The binder covered a patch on a HIT family protein from a Chloroflexota bacterium, centred on an alanine-rich helix near the target's C-terminus. Small side chains leave this surface low and largely nonpolar, and the binder, a 94-residue miniprotein, lay against it with its β-sheet.

Target sequence: MPAWEDPDRWQAICDPAGCPICTDGPQDVLLELDATWVTAPVHAALQGYACVVSKQHVVEPWELPDRGASFWADAMRVAEALKTHVDAVKMNYEIHGNTIPHLHLHLYPRYPGDPHAGRPIGADEVHATRSPAELAAIRAAIEQGARGAA

Starting binder sequence: MEEVVPVTIGDEKAFVFRVRMKLKRFDPFDLRGLLGESIFINKLKQNDDGTTDVMIAIAADSEEEAEEKLEEVLEILEEYEEGGSPERRRRLAR

This is the structural model for those sequences.
Amino acid sequence: MPAWEDPDRWQAICDPAGCPICTDGPQDVLLELDATWVTAPVHAALQGYACVVSKQHVVEPWELPDRGASFWADAMRVAEALKTHVDAVKMNYEIHGNTIPHLHLHLYPRYPGDPHAGRPIGADEVHATRSPAELAAIRAAIEQGARGAA
Amino acid sequence: MEEVVPVTIGDEKAFVFRVRMKLKRFDPFDLRGLLGESIFINKLKQNDDGTTDVMIAIAADSEEEAEEKLEEVLEILEEYEEGGSPERRRRLAR
């Protein structure tokens, strides 16, 4: 049941004091960029999946300074590096925040014949398990892209 | 040339190398199966001089261990380049 079905619960997690990311930090951090953390869990919906998490607690992207210019700069560099690294045919970009409203952007590389058949990503489907070596390679690809763009 | 980047993923350590080598054929599915789960390999760039820049990430507890594994990986890649797939039995058996 989504938290917004209870207005008090929803308001509490939209506040930094009740936000799991603000109180506990993001999980599975690969690297820290200027405005964001990049995270990547061992189990993911697709190969090359990573998440770009805002360091600043906001619920909607327009709440960020300059309407998120730094957040989007980080996000676009990560997305381009991931697409190149895994040779994806397309990136999917998803901002939801229905369970954790703290701003985060899911980056899903898409492939010919991937298990989603052109559909949006299913929330609980796992189709990739990443080794430490693979996660290290993903991090290295992102770091190289971020530095090269300066 | 080698470039070593140490990475920690949770409690696991890995070391990312960038290596330039002569490698005409690169099939990442075959190579990853041949090298095993502690190794991840990807092509970075095909150079004009016929060499290829390759990323090799190695899960290991230390840089010394990762470098030893890298030497074994490079031997396997050389044999892969020479003979296609017949040398699968030579994975990281050294």

At the outset, binder Val7, Ile9, Glu12 and Val16 rested on target Pro132, Leu135, Ala136 and Ala140, while binder Phe40, Met55 and Ala57 covered target Ala133, Glu134 and Ala137. Binder Asn42 hydrogen-bonded to target His85 on another helix. Each mutant was made from, and compared with, the best design so far, called the template. All structures and effects came from computation, and none was measured in an experiment.

## Mutant 1: Glu12 to Tyr

Swapping binder Glu12 to Tyr was predicted to be tolerated, with essentially no change in affinity. Both side chains, in the second strand, lay against target Pro132. Aromatic rings often stack well on proline, but this one found no additional partner, and the template kept its glutamate.

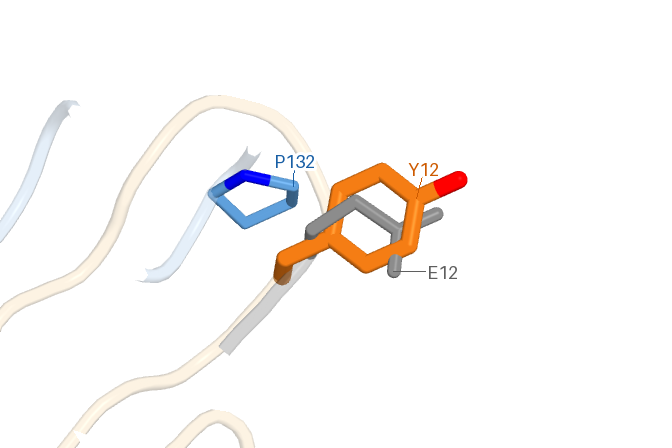
Glu12 to Tyr beside target Pro132, with the old side chain in gray, the new one in orange and the target in blue. Only one of the repeated predictions is pictured each time, with dashes for its possible hydrogen bonds; the text follows the consensus of the predictions, so the two can differ.

## Mutant 2: Ala57 to Met

With binder Ala57 changed to Met, predicted affinity fell sharply. The alanine, in the fourth strand, had sat against target Ala133, and the mutant could not be placed reliably on the target. Two methyl groups meeting between a sheet and a helix leave little room, so the long methionine probably held the surfaces apart.

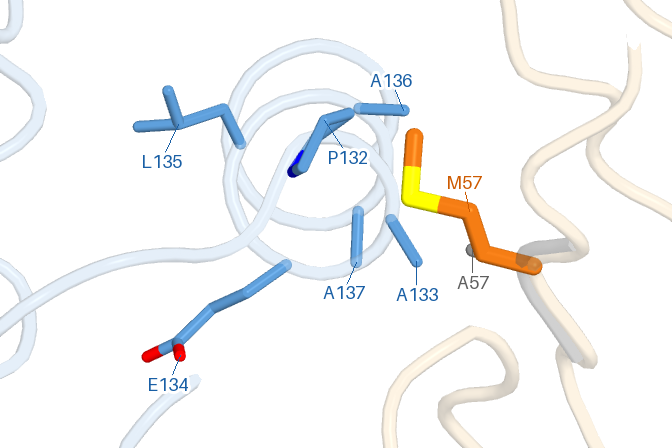
Ala57 to Met, superimposed on the template's pose, by target Pro132 through Ala137.

## Mutant 3: Glu37 to Arg and Ile58 to Phe

Changing binder Glu37 to Arg and Ile58 to Phe was predicted to be severely damaging. Glu37, in a loop, had only grazed target Ser131, as Ile58 in the fourth strand had grazed target Ala133. The mutant had no dependable binding position, and such faint contacts did not reveal whether the charge reversal, the bulky ring or both were responsible.

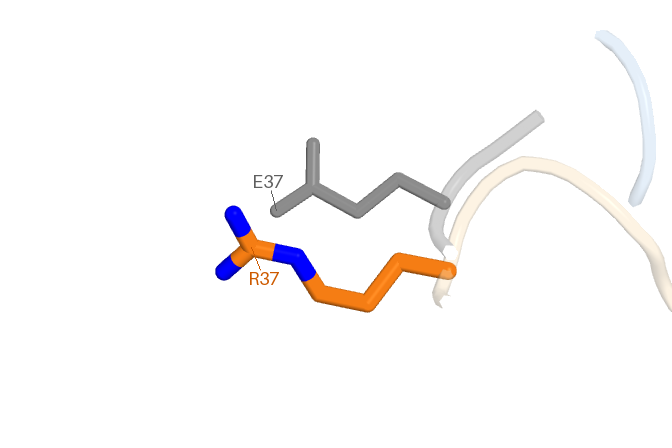
Glu37 to Arg, superimposed on the template's pose, with no target residue near enough to be drawn.

## Mutant 4: Val16 to Trp and Arg18 to Leu

Binder Val16 to Trp, together with Arg18 to Leu, brought a steep fall in predicted affinity. In the second strand, Val16 had covered target Ala136 and Ala140, while Arg18 just reached target Gln144. The mutant's placement became uncertain. Tryptophan may have been too large for so shallow a surface, though its effect could not be separated from the loss of the arginine.

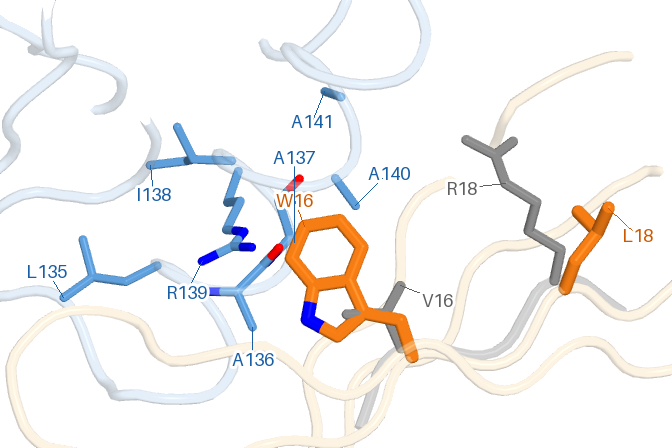
Val16 to Trp and Arg18 to Leu, superimposed on the template's pose, along target Leu135 through Ala141.

## Mutant 5: Val7 to Ile and Glu81 to Asp

Swapping binder Val7 to Ile and Glu81 to Asp raised predicted affinity. Val7, in the first strand, had rested on target Ala136, and isoleucine extended that contact to target Arg139 and Ala140. It kept the β-branched shape that suits a strand while adding one carbon of reach. Position 81, in the second helix, had no lasting contact with the target in either form. The contacts therefore pointed to Ile7, although neither swap was tested alone. Both entered the template.

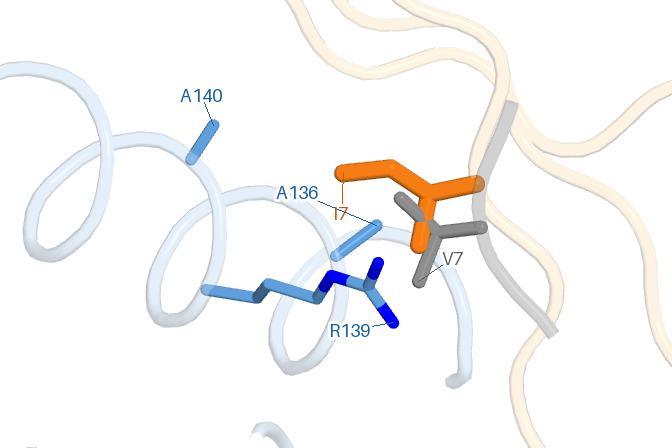
Val7 to Ile with target Ala136, Arg139 and Ala140.

## Mutant 6: Pro28 to Tyr

Binder Pro28 to Tyr was predicted to be damaging. The proline, in the first helix, had made no persistent contact with the target, and the tyrosine mutant gave no trustworthy arrangement of the complex. No lost contact at this position explained the result, though the ring may have lacked room among this template's side chains.

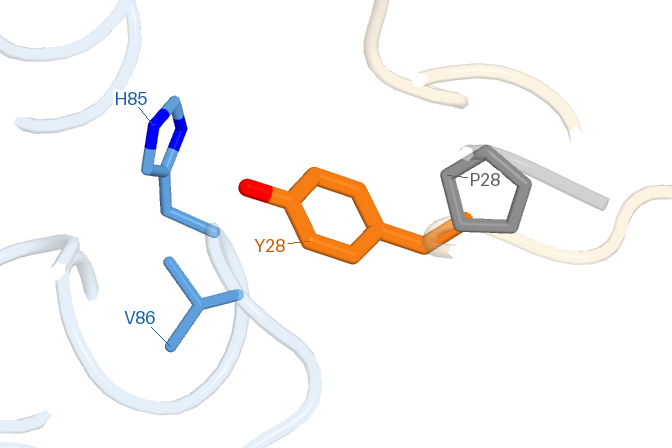
Pro28 to Tyr near target His85 and Val86.

## Mutant 7: Ala14 to Val and Phe40 to Ser

The combination of binder Ala14 to Val and Phe40 to Ser was predicted to be advantageous. In the second strand, Ala14 had only brushed target Pro132 and Ala136, whereas valine packed against both and against target Ala133. In the third strand, Phe40 had covered target Ala133, Glu134 and Ala137. Serine gave up Ala137 but kept the others and formed a hydrogen bond to Glu134, a natural partner for a hydroxyl group.

Elsewhere, binder Ile9 gained target Pro132, binder Val16 lost target Ala136, and binder Ala57 lost its packing on target Ala133. The sheet seemed to have resettled as one side chain grew and another shrank. Credit could not be divided between the swaps, and both were carried forward.

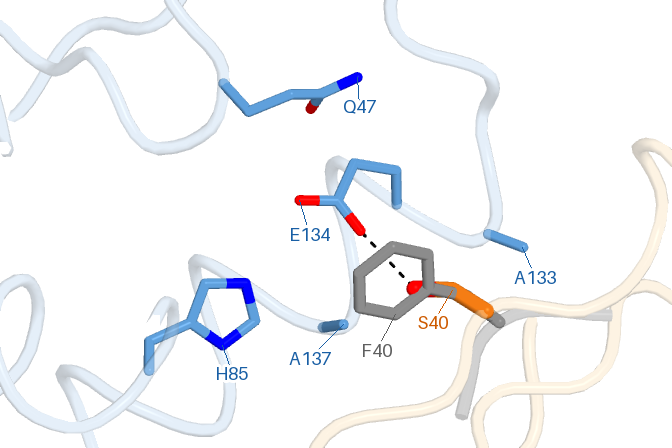
Phe40 to Ser among target Gln47, His85, Ala133, Glu134 and Ala137.

## Mutant 8: Glu37 to Arg

Predicted affinity fell when binder Glu37 to Arg was tried alone. In this template the loop residue made a backbone hydrogen bond to target Ser131, and arginine preserved it, so the contacts did not account for the fall. Unfavorable proximity to the positive charge of target Arg130 was one possibility.

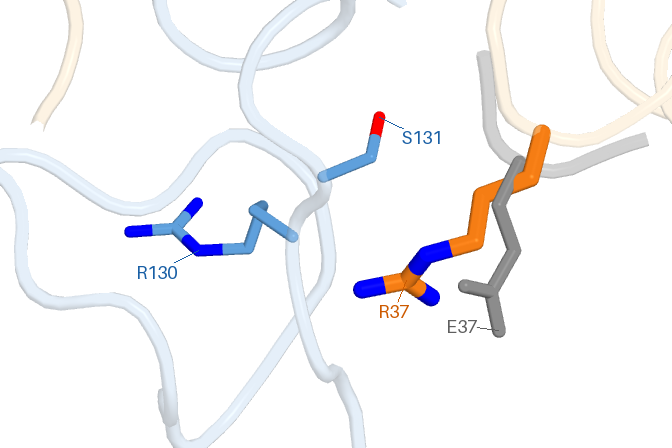
Glu37 to Arg near target Arg130 and Ser131.

## Mutant 9: Val14 to His and Ala59 to Leu

Binder Val14 to His with Ala59 to Leu lowered predicted affinity greatly. Val14 had nestled among target Pro132, Ala133 and Ala136, and Ala59, in the fourth strand, had lightly touched target Ala133. The mutant found no convincing fit. Both swaps added bulk at the same end of the target helix, and histidine also put a polar ring in a nonpolar spot, so either could have been the cause.

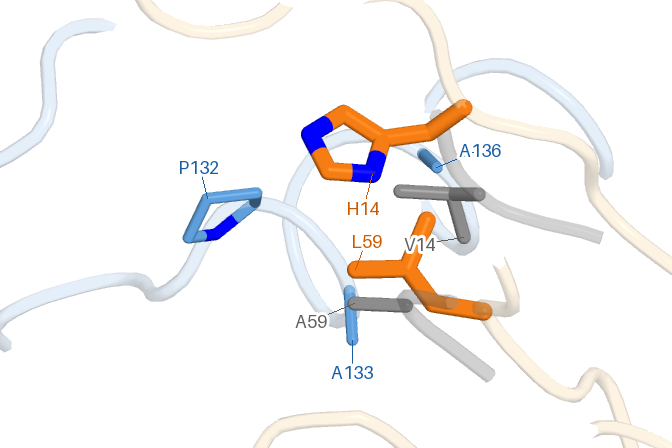
Val14 to His and Ala59 to Leu, superimposed on the template's pose, by target Pro132, Ala133 and Ala136.

## Mutant 10: Arg32 to Leu and Asn42 to Val

Replacing binder Arg32 with Leu and Asn42 with Val was predicted to be highly damaging. Arg32, in the first helix, had been in marginal contact with target Glu134. Asn42, in the third strand, had leaned on target His85 and hydrogen-bonded to its backbone. The mutant's position on the target was unresolved. Valine cannot make that side-chain bond, but removing a positive charge near Glu134 may also have contributed.

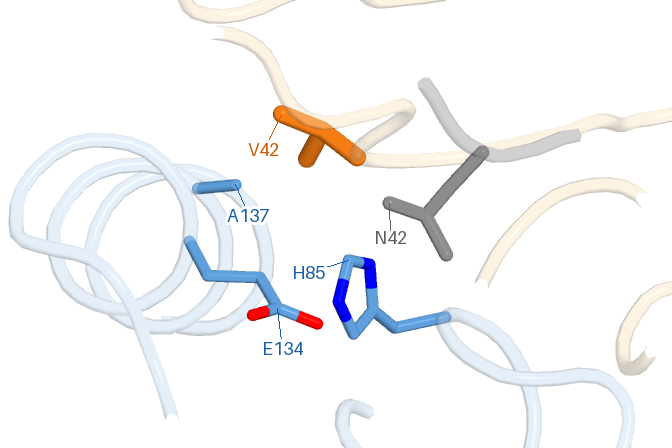
Asn42 to Val with target His85, Glu134 and Ala137.

## Mutant 11: Glu12 to Leu and Ile39 to Leu

A large fall in predicted affinity followed binder Glu12 to Leu and Ile39 to Leu. Glu12 had lain on target Pro132, and Ile39, in the third strand, had skimmed target Ala133. No reliable complex emerged, which these modest contacts did not explain. Position 12 had accepted tyrosine in an earlier template, so suspicion fell tentatively on the loss of a β-branched strand residue at 39.

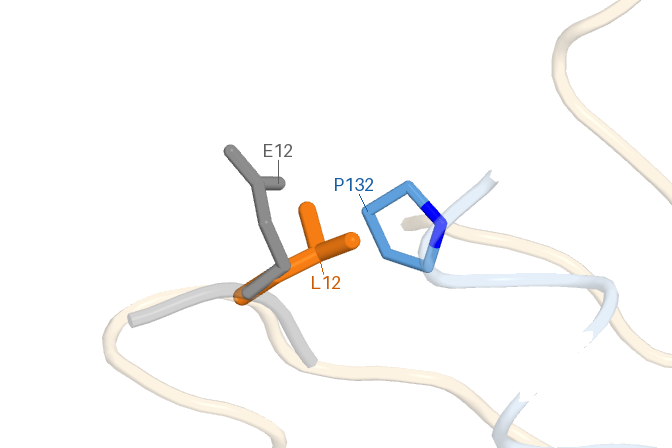
Glu12 to Leu beside target Pro132.

## Mutant 12: Asn42 to Asp

Binder Asn42 to Asp was predicted to be severely damaging. The template's packing and hydrogen bond with target His85 gave way to an uncertain placement. Aspartate has nearly the shape of asparagine but lacks the amide NH₂ that can donate to a backbone carbonyl. Losing that donor was a likely cause, perhaps worsened by a new negative charge near target Glu134.

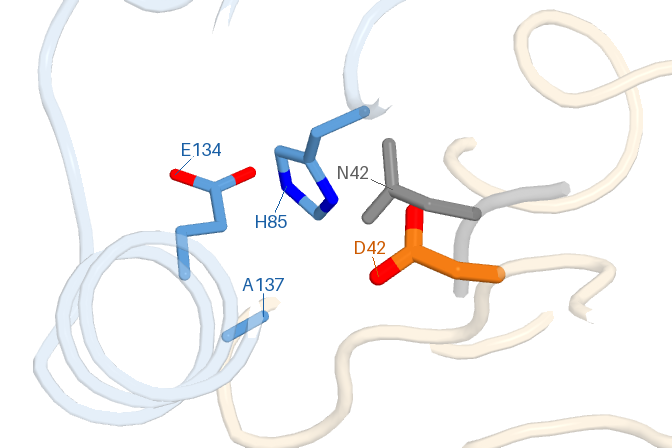
Asn42 to Asp with target His85, Glu134 and Ala137.

## Mutant 13: Arg18 to Phe

On changing binder Arg18 to Phe, predicted affinity dropped steeply. The arginine had made only glancing contact with target Gln144, too little to explain why the mutant no longer docked convincingly. Both hydrophobic replacements here had come with large losses, suggesting that this edge suited a flexible, polar side chain.

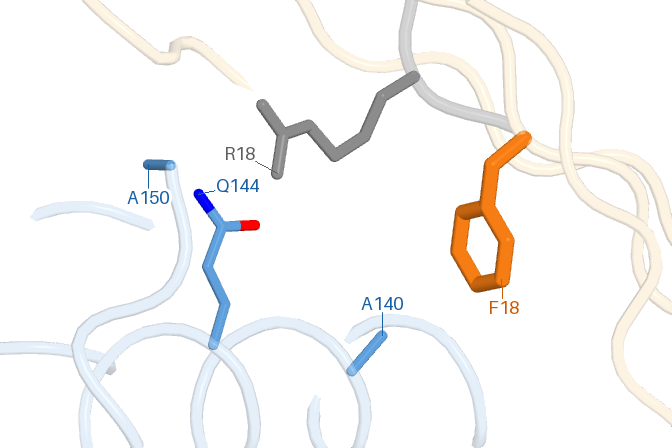
Arg18 to Phe, superimposed on the template's pose, near target Ala140, Gln144 and Ala150.

## Mutant 14: Ile7 to Pro

Swapping binder Ile7 to Pro cut predicted affinity heavily. Isoleucine had packed against target Ala136 and Arg139, and the mutant had no well-defined binding position. Proline has less reach and no backbone NH for strand pairing. Following directly after binder Pro6, it may have distorted the first strand as well as removing contact.

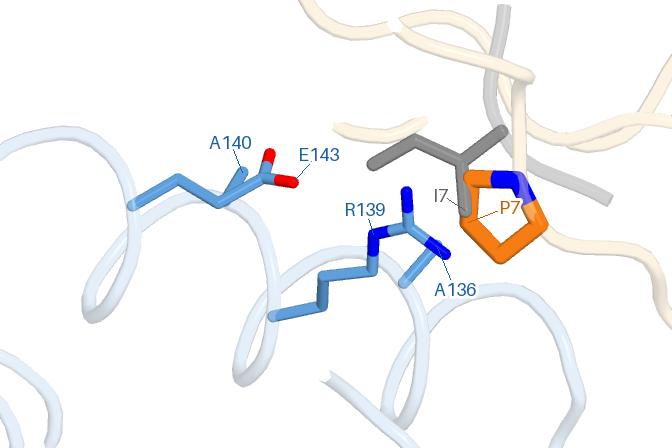
Ile7 to Pro, superimposed on the template's pose, by target Ala136, Arg139, Ala140 and Glu143.

## Mutant 15: Asn42 to Ile

Binder Asn42 to Ile was predicted to be very damaging. Asparagine had both packed and hydrogen-bonded at target His85, while isoleucine could offer only packing, and the complex was not modelled with confidence. Valine, aspartate and isoleucine all lack a side-chain donor, which supported the inference that this position needed one.

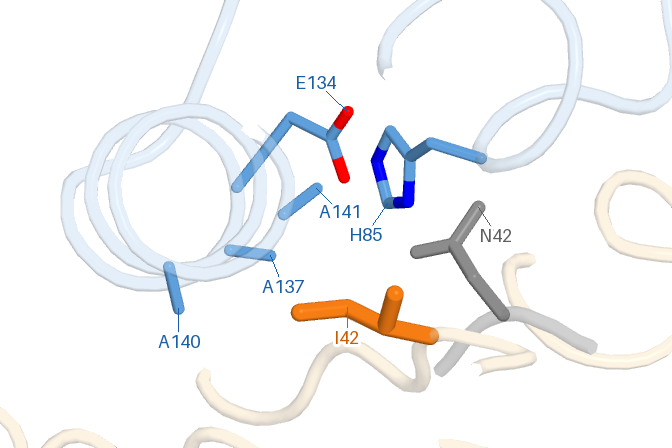
Asn42 to Ile among target His85, Glu134, Ala137, Ala140 and Ala141.

## Mutant 16: Ile9 to Lys and Val16 to Glu

Predicted affinity fell sharply with binder Ile9 to Lys and Val16 to Glu. Ile9, in the first strand, had covered target Pro132, Leu135 and Ala136, and Val16 had covered target Ala140. The mutant settled into no credible position. Each swap put a charge against hydrocarbon, where shedding water is costly, but their shares of the loss were unknown.

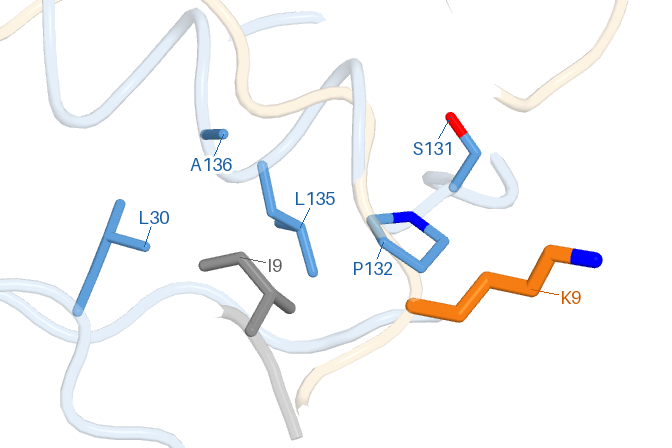
Ile9 to Lys, superimposed on the template's pose, near target Leu30, Ser131, Pro132, Leu135 and Ala136.

## Mutant 17: Pro28 to Tyr

Binder Pro28 to Tyr, made on the current template, produced a large rise in predicted affinity. Where proline had no consistent partner, tyrosine packed against target Gln47, His85 and Val86 and hydrogen-bonded to target Glu134. A ring tipped with a hydroxyl suited this mix of nonpolar surface and acid.

The same swap had been predicted to be damaging in mutant 6, whose template differed only in having Ala14 and Phe40. Since binder Phe40 had also lain on target Glu134, shrinking it to serine plausibly opened room for the tyrosine, although a role for Val14 could not be excluded. Tyr28 joined the template.

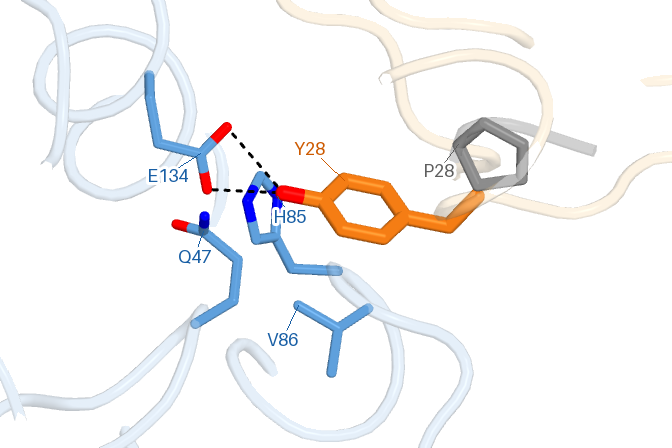
Pro28 to Tyr with target Gln47, His85, Val86 and Glu134.

## Mutant 18: Pro6 to Leu and Phe29 to Gln

Changing binder Pro6 to Leu and Phe29 to Gln was predicted to be strongly damaging. Position 6, in the first strand, made no lasting target contact either way. Phe29, in the first helix, had packed against target Gln47, Val86 and Tyr111, and glutamine kept only Tyr111. Binder Glu12 also lost target Pro132, and binder Val14 lost target Ala133 and Ala136. A new salt bridge from binder Lys43 to target Asp87 did not compensate. Removing the ring probably loosened the fit, though the swap at 6 might also have shifted the sheet.

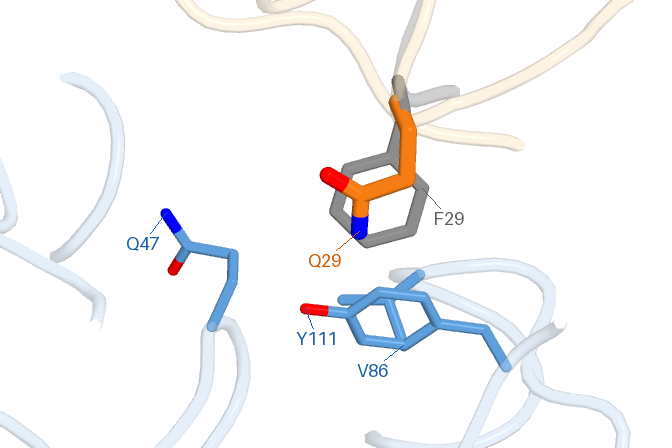
Phe29 to Gln with target Gln47, Val86 and Tyr111.

## The resulting design

The best design was mutant 17, carrying Val7 to Ile, Ala14 to Val, Pro28 to Tyr, Phe40 to Ser and Glu81 to Asp. Its interface was modelled with confidence, and its predicted affinity was far above that of the starting binder.

Final binder sequence: MEEVVPITIGDEKVFVFRVRMKLKRFDYFDLRGLLGESISINKLKQNDDGTTDVMIAIAADSEEEAEEKLEEVLEILEEYDEGGSPERRRRLAR

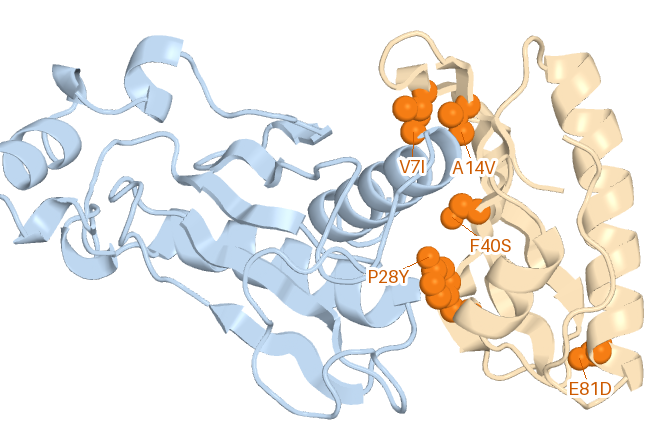
The final complex, with the target in pale blue, the binder in pale orange and the side chains that differ from the start as orange spheres.

## What the target wants from a binder

Along the target helix from Pro132 to Ala140, the predictions favored compact nonpolar side chains: binder Ile7, Ile9, Val14 and Val16, with Met55 on target Ala140 and a small Ala57 on target Ala133 and Ala137. On the adjoining patch of target Gln47, His85, Val86 and Tyr111, they favored the rings of binder Tyr28 and Phe29, with Arg32 also resting on Gln47. The favored polar links ran from binder Tyr28 and Ser40 to target Glu134, from binder Asn42 to target His85, and from the binder's Glu37 backbone to target Ser131.

The predictions argued against losing the amide at binder position 42, or placing methionine at 57, proline at 7, phenylalanine at 18 or arginine at 37. Less certainly, because the swaps came in pairs, they disfavored charges at 9 and 16, large rings at 14 and 16, and loss of the ring at 29. They favored tyrosine at 28 only alongside Val14 and Ser40, so a swap rejected on one template could merit another try once its surroundings changed.